Interviewer: The target is the periplasmic divalent cation tolerance protein: MDEARNAKDFGVVWTTLPEEAQARALARAIVEAGLGACVQRQAVRSTYLWQGALCDEAEWLLSIKTVRANFEPLARFIRDHHPYTVPEIVMLPWAASTPDYAQWVLETTRRAELPAANAGSGGASHDS

The starting nanobody, numbered sequentially along its chain, is: QWQLVESGGGLVQAGGSLRLSCTASGFTRPIKDMGWYRQTAGNEREWVAWITRLGLTEYADSVKGRFTISRDNAKNTVYLQMNSLKPEDTAVYYCAAMPEPAVAAEARLYWGQGTPVTVSS

Here is the predicted structure of the unmutated complex.
Amino acid sequence: MDEARNAKDFGVVWTTLPEEAQARALARAIVEAGLGACVQRQAVRSTYLWQGALCDEAEWLLSIKTVRANFEPLARFIRDHHPYTVPEIVMLPWAASTPDYAQWVLETTRRAELPAANAGSGGASHDS
Amino acid sequence: QWQLVESGGGLVQAGGSLRLSCTASGFTRPIKDMGWYRQTAGNEREWVAWITRLGLTEYADSVKGRFTISRDNAKNTVYLQMNSLKPEDTAVYYCAAMPEPAVAAEARLYWGQGTPVTVSS
């Protein structure tokens, strides 16, 4: 028996937004939809050329812990709700993870493919 | 050229309700996100509620559970339903809109003129 759980089946998706309110709204929605297990928000500064000018702008980076299988539906979700016409949506696969954390990410994001019926059935925990 | 026209403000007693609306027109780029901010005399404008084009919402902690933001994309109109109003909600309420930016350098908020709300005890 081999490596049934490959670290490369997991990753972090990065996207940036211009306002904190937008970052909060998107982060919450991603978790509630089961498309990411955890979303960290960070204030960043972005330096780039745009229309011949050097830009230096404040942004909010979302770091979304998820499974590779969720990349396409997550990217579609991000594009649908993102203010930019061409937002940054990049996945960085994990090189390694501790088994307990990877298991939690897998369990938490598996629900993205299930209808709301998950809320009513016996699961790992319904006492909280 | 562009306009954000607010309405629905006024005087109301504590515990009452008001519904604000704001209609956007004359923008050359589609409106993506809209929101409501408020400002009291001598203070900075504070964020109240935010809504994306497809309806994701977020609220300031001070109004969560009492205020509801919604929008009608066909009319380029955003609404703020304010229930269980408190004297602390007294402020000038400003509509905000973000036209579709290509990059962060184009991401700016456009503001309405404001509509006063007074909540008396």

Every structure here, and every rise, fall or lack of change in affinity, is computed rather than measured.

What does P101L in the binder's CDR3 do?

Designer: Predicted affinity holds steady, so proline stays. Leucine keeps the backbone hydrogen bond to target Thr85 and adds one to Pro83, but binder Glu106 loses its bond to target Trp50.

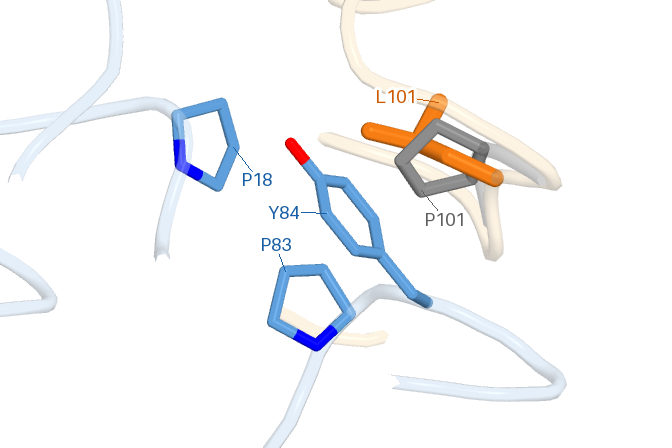
P101L beside target Pro18, Pro83 and Tyr84, with the old side chain gray, the new one orange and target residues blue. Dashes in these pictures mark polar contacts in a single prediction; some don't hold up in repeat predictions, and the text doesn't count them.

Interviewer: What about L56F+A102G+E106F?

Designer: Predicted affinity falls sharply. Originally, binder Leu56 rests against target Leu26, Ala29 and His81, while Ala102 and Glu106 engage target Trp50. The mutant cannot be placed reliably, so contacts cannot explain the loss or single out a mutation.

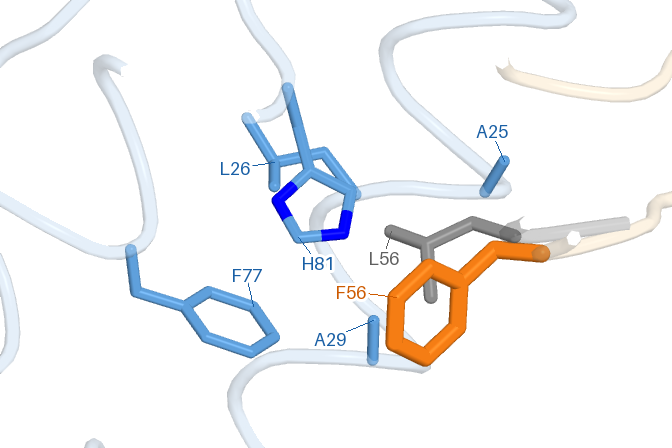
L56F near target Leu26, Ala29 and His81.

Interviewer: And V103L?

Designer: Predicted affinity is about the same. Like valine, leucine lies against target Tyr48 and Trp50. The backbone hydrogen bond from binder Ala104 switches from target Tyr48 to Tyr84.

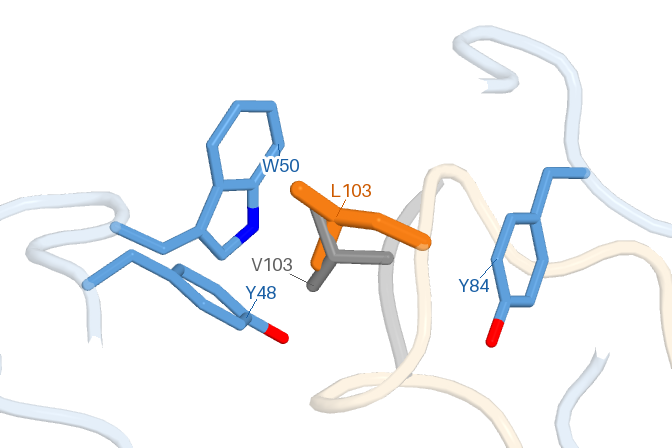
V103L with target Tyr48, Trp50 and Tyr84.

Interviewer: How does V103I compare?

Designer: It also leaves predicted affinity level. Isoleucine's extra carbon reaches no new partner, and the starting sequence remains the working design.

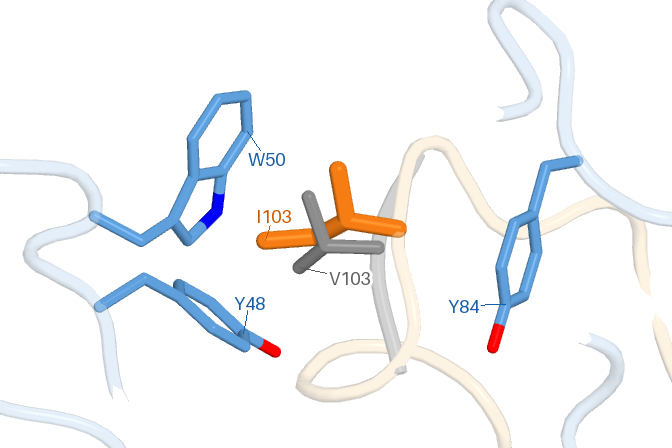
V103I with target Tyr48, Trp50 and Tyr84.

Interviewer: What happens with P101A?

Designer: Predicted affinity rises, and this mutant becomes the working design. Alanine gives up proline's packing against target Pro83 and Tyr84, but has a backbone NH and bonds to both Pro83 and Thr85. Binder Ala102 also gains a backbone bond to target Val86. Leucine makes the Pro83 bond without benefit, so alanine's small size may be what lets the loop settle.

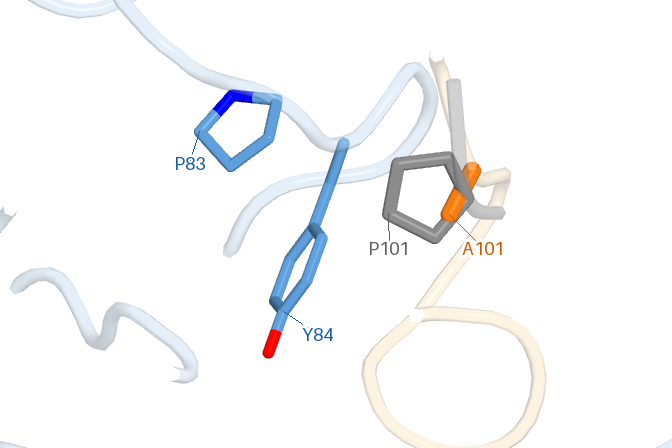
P101A beside target Pro83 and Tyr84.

Interviewer: And T52D, in CDR2?

Designer: Predicted affinity rises again, and the mutation is kept. Threonine only grazes target His81, whereas aspartate hydrogen-bonds to it, plausibly because a carboxylate is a good acceptor for the histidine ring. Binder Leu56 also gains contact with target Ala25.

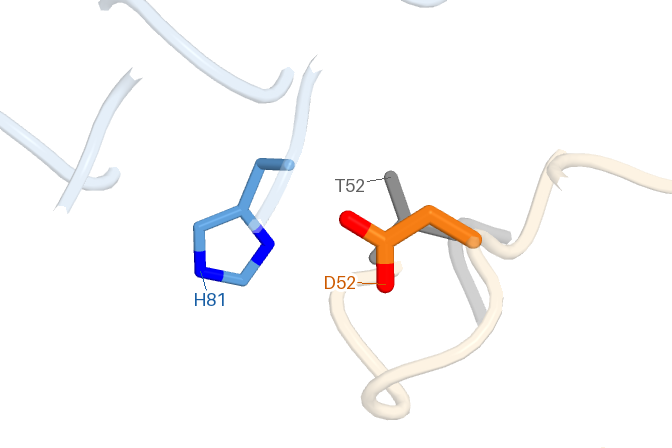
T52D beside target His81.

Interviewer: What does V103Y do?

Designer: There is no real change in predicted affinity, so valine stays. Tyrosine reaches target Tyr84 as well as Tyr48 and Trp50, but binder Ala105 loses touch with target Glu57.

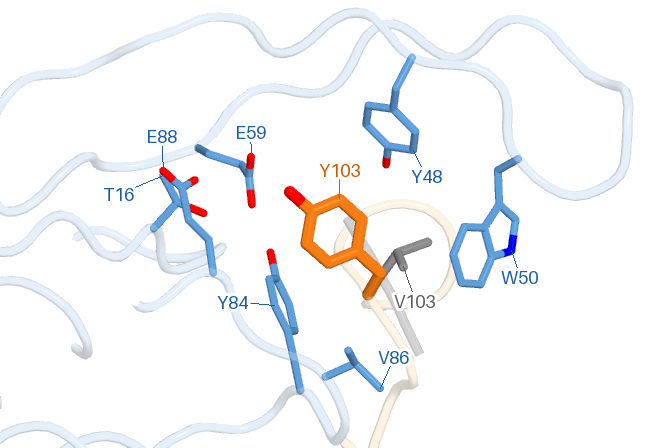
V103Y among target Tyr48, Trp50, Tyr84 and their neighbours.

Interviewer: How about A102D+A104R+A105P?

Designer: Predicted affinity falls, and the mutant is dropped. Asp102 gains a hydrogen bond to target Thr85, and Arg104 a salt bridge with target Glu57. However, position 102 leaves target Trp50, binder Glu106 loses its bond to that ring, and Pro105 lacks alanine's backbone bond to target Tyr48. The losses may outweigh the gains, though no single mutation is isolated.

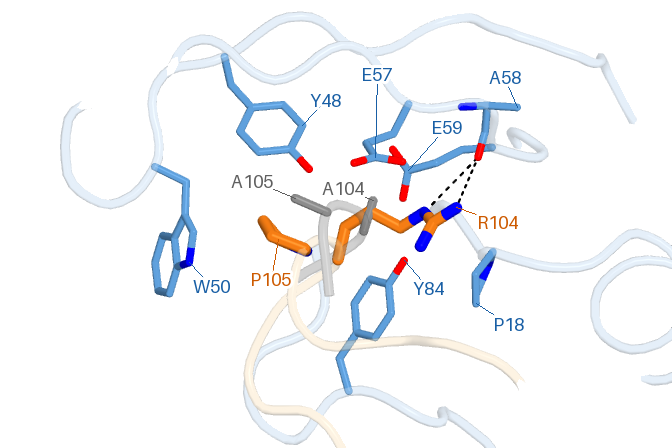
A104R and A105P near target Tyr48, Trp50, Glu57 and Glu59.

Interviewer: And P30K, in CDR1?

Designer: Predicted affinity hardly moves. Neither residue makes lasting contact with the target, and proline stays.

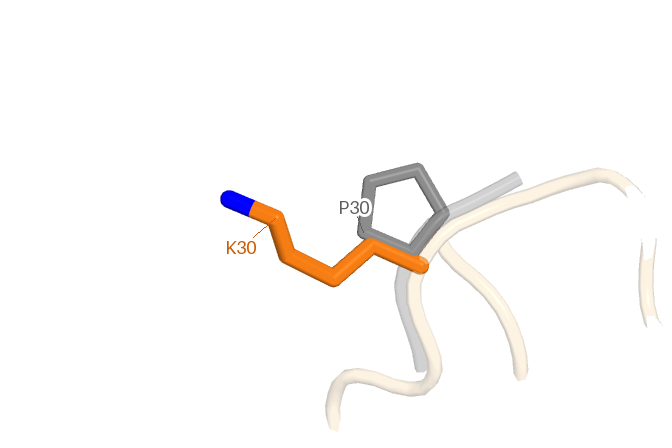
P30K, with no target residue close enough to draw.

Interviewer: What comes of E106P?

Designer: A large fall in predicted affinity. Proline still touches target Trp50 but cannot reproduce glutamate's hydrogen bond, and binder Ala102 and Val103 both lose contact with that tryptophan. This spreading damage suggests that proline's rigid backbone distorts the loop.

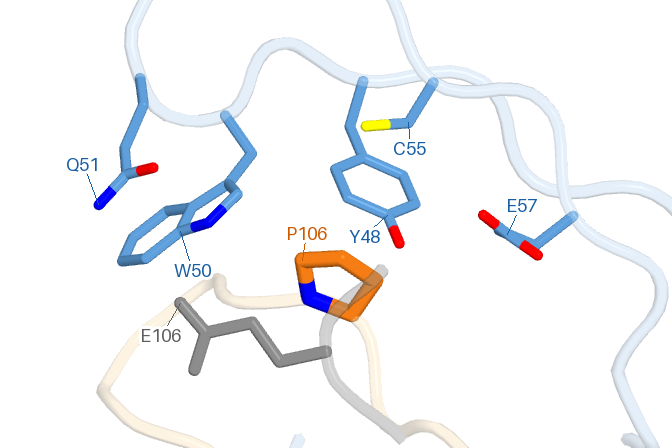
E106P near target Tyr48, Trp50 and Gln51.

Interviewer: What about the reversal A101P?

Designer: Predicted affinity falls, so alanine stays. Proline regains its packing against target Pro83 and Tyr84 but forfeits the backbone bond to Pro83, while binder Ala104 and Ala105 lose contact with target Tyr84 and Tyr48, respectively. The preference for alanine thus persists with Asp52 present.

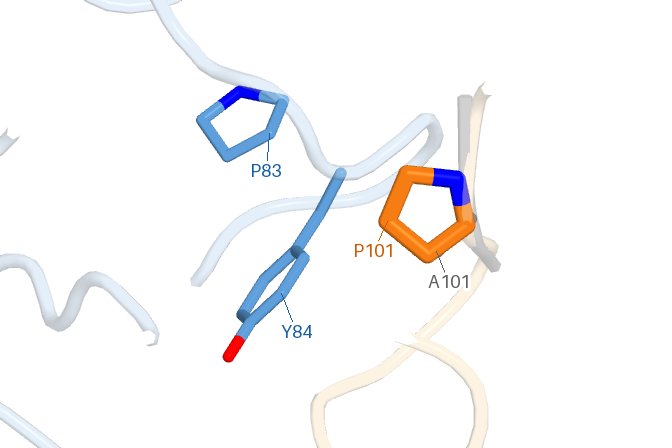
A101P beside target Pro83 and Tyr84.

Interviewer: How about W50L+V103Y+A104R?

Designer: Predicted affinity rises, and all three enter the working design. Binder Leu50 keeps tryptophan's contacts with target Ala21 and Gln22 but lets go of Glu19. Tyr103 adds target Tyr84. Arg104 retains alanine's partners, reaches target Pro18 and hydrogen-bonds to the backbone of Ala58. Its positive charge may suit target Glu57 and Glu59, although no salt bridge appears. Elsewhere, the backbone of binder Tyr59 gains a bond to target Arg24. V103Y alone is neutral and A104R also occurs in a weaker-ranked mutant, so credit belongs to the combination.

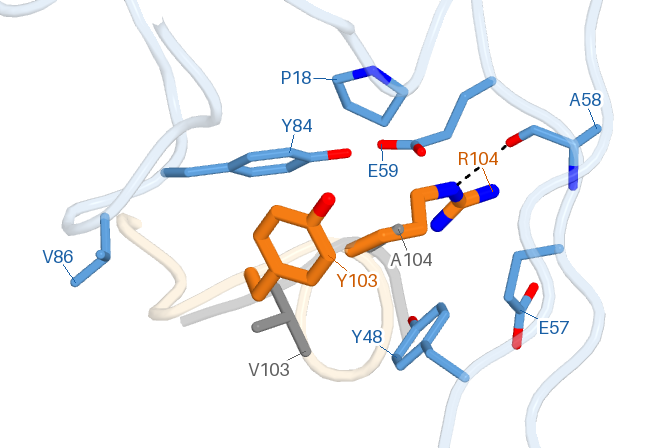
A104R and V103Y among target Pro18, Tyr48, Glu57, Ala58, Glu59 and Tyr84.

Interviewer: What does A102E do?

Designer: Predicted affinity stays level. Glutamate preserves the contact with target Trp50 and the backbone bond to Val86, adding another to Thr85 without evident benefit.

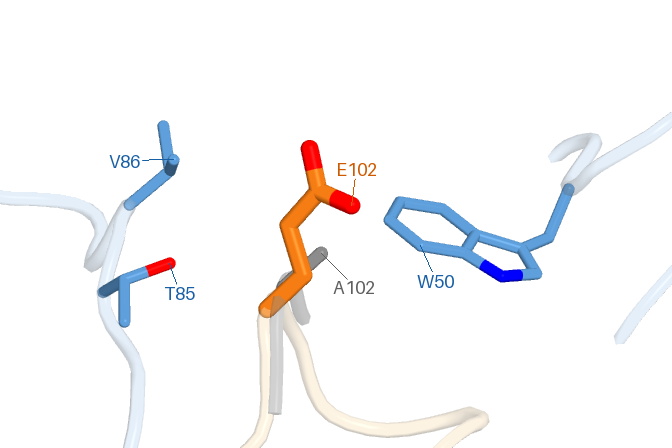
A102E with target Trp50, Thr85 and Val86.

Interviewer: And A102D?

Designer: Again predicted affinity is essentially unchanged, so alanine stays. Aspartate keeps alanine's contacts and hydrogen-bonds to target Thr85. The cost of stripping water from a carboxylate may cancel that gain.

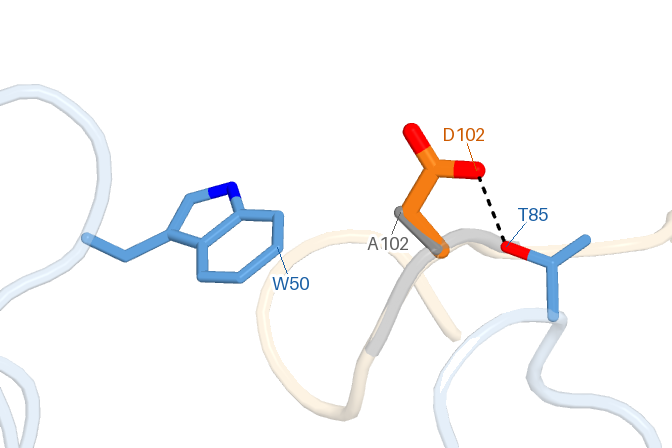
A102D with target Trp50 and Thr85.

Interviewer: What happens with A105Y?

Designer: Predicted affinity is similar, and the mutation is not kept. Tyrosine retains the backbone bond to target Tyr48 and reaches Cys55, while binder Arg108 forms a salt bridge with target Glu57. In exchange, binder Glu106 loses its hold on target Trp50.

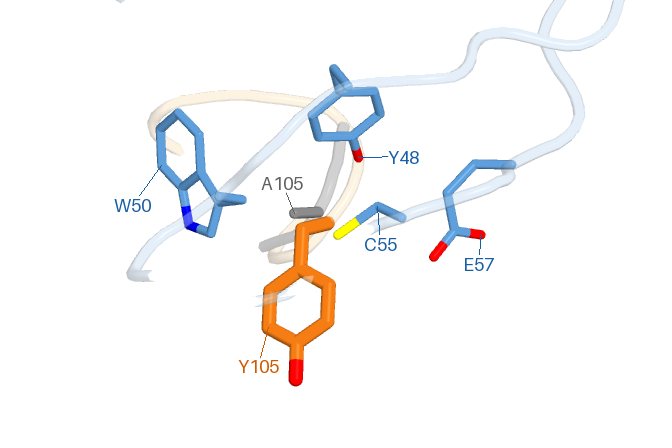
A105Y near target Tyr48, Trp50, Cys55 and Glu57.

Interviewer: And Y59G, in CDR2?

Designer: It makes little difference to predicted affinity, and tyrosine stays. This position bonds to target Arg24 through its backbone, which glycine also supplies.

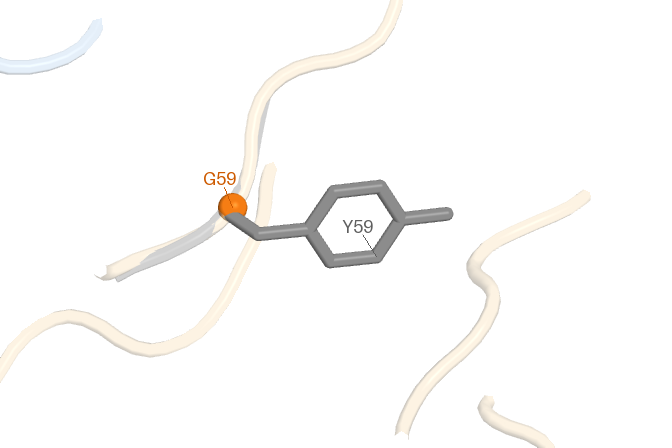
Y59G, with no target residue close enough to draw.

Interviewer: What does E106P do in this working design?

Designer: Predicted affinity falls steeply, so glutamate stays. Proline loses the hydrogen bond to target Trp50 and merely brushes the ring. Binder Ala102 loses its bond to target Val86, and Tyr103 slips off target Tyr48 and Tyr84. Since P101L and A105Y shed the Trp50 bond harmlessly, altered loop shape is the likelier cause.

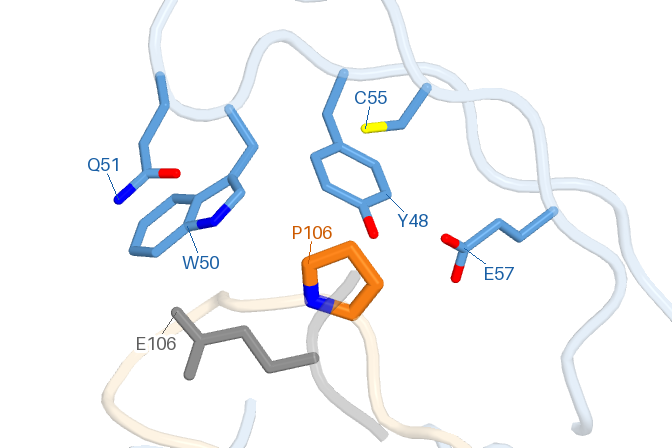
E106P near target Tyr48, Trp50, Cys55 and Glu57.

Interviewer: Which design is best overall?

Designer: The one carrying W50L+T52D+P101A+V103Y+A104R, whose predicted affinity is far above the start: QWQLVESGGGLVQAGGSLRLSCTASGFTRPIKDMGWYRQTAGNEREWVALIDRLGLTEYADSVKGRFTISRDNAKNTVYLQMNSLKPEDTAVYYCAAMPEAAYRAEARLYWGQGTPVTVSS

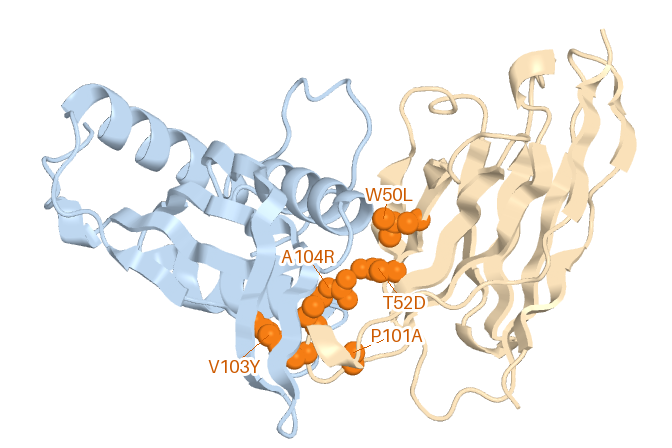
The final complex, target pale blue and binder pale orange, with side chains that differ from the start as orange spheres.

Interviewer: What does this target want from a binder?

Designer: The predictions favor a CDR3 whose backbone pairs with target Pro83, Thr85 and Val86, with a small alanine at 101. Position 102 accepts alanine or an acid. Position 103 takes aliphatic or aromatic side chains against target Tyr48 and Trp50, and tyrosine there does well together with binder Arg104 and Leu50.

Along the target's helices, they favor a hydrogen-bond acceptor at 52 for target His81, which binder Leu54 and Leu56 also touch. Binder Asp33 bonds to target Gln22, and binder Glu58 pairs with target Arg24 and Arg28, though neither is varied.

Above all, they favor avoiding proline at 106, and also at 101. The combinations L56F+A102G+E106F and A102D+A104R+A105P are disfavored too, and extra bulk alone at 103 or 105 brings no predicted gain.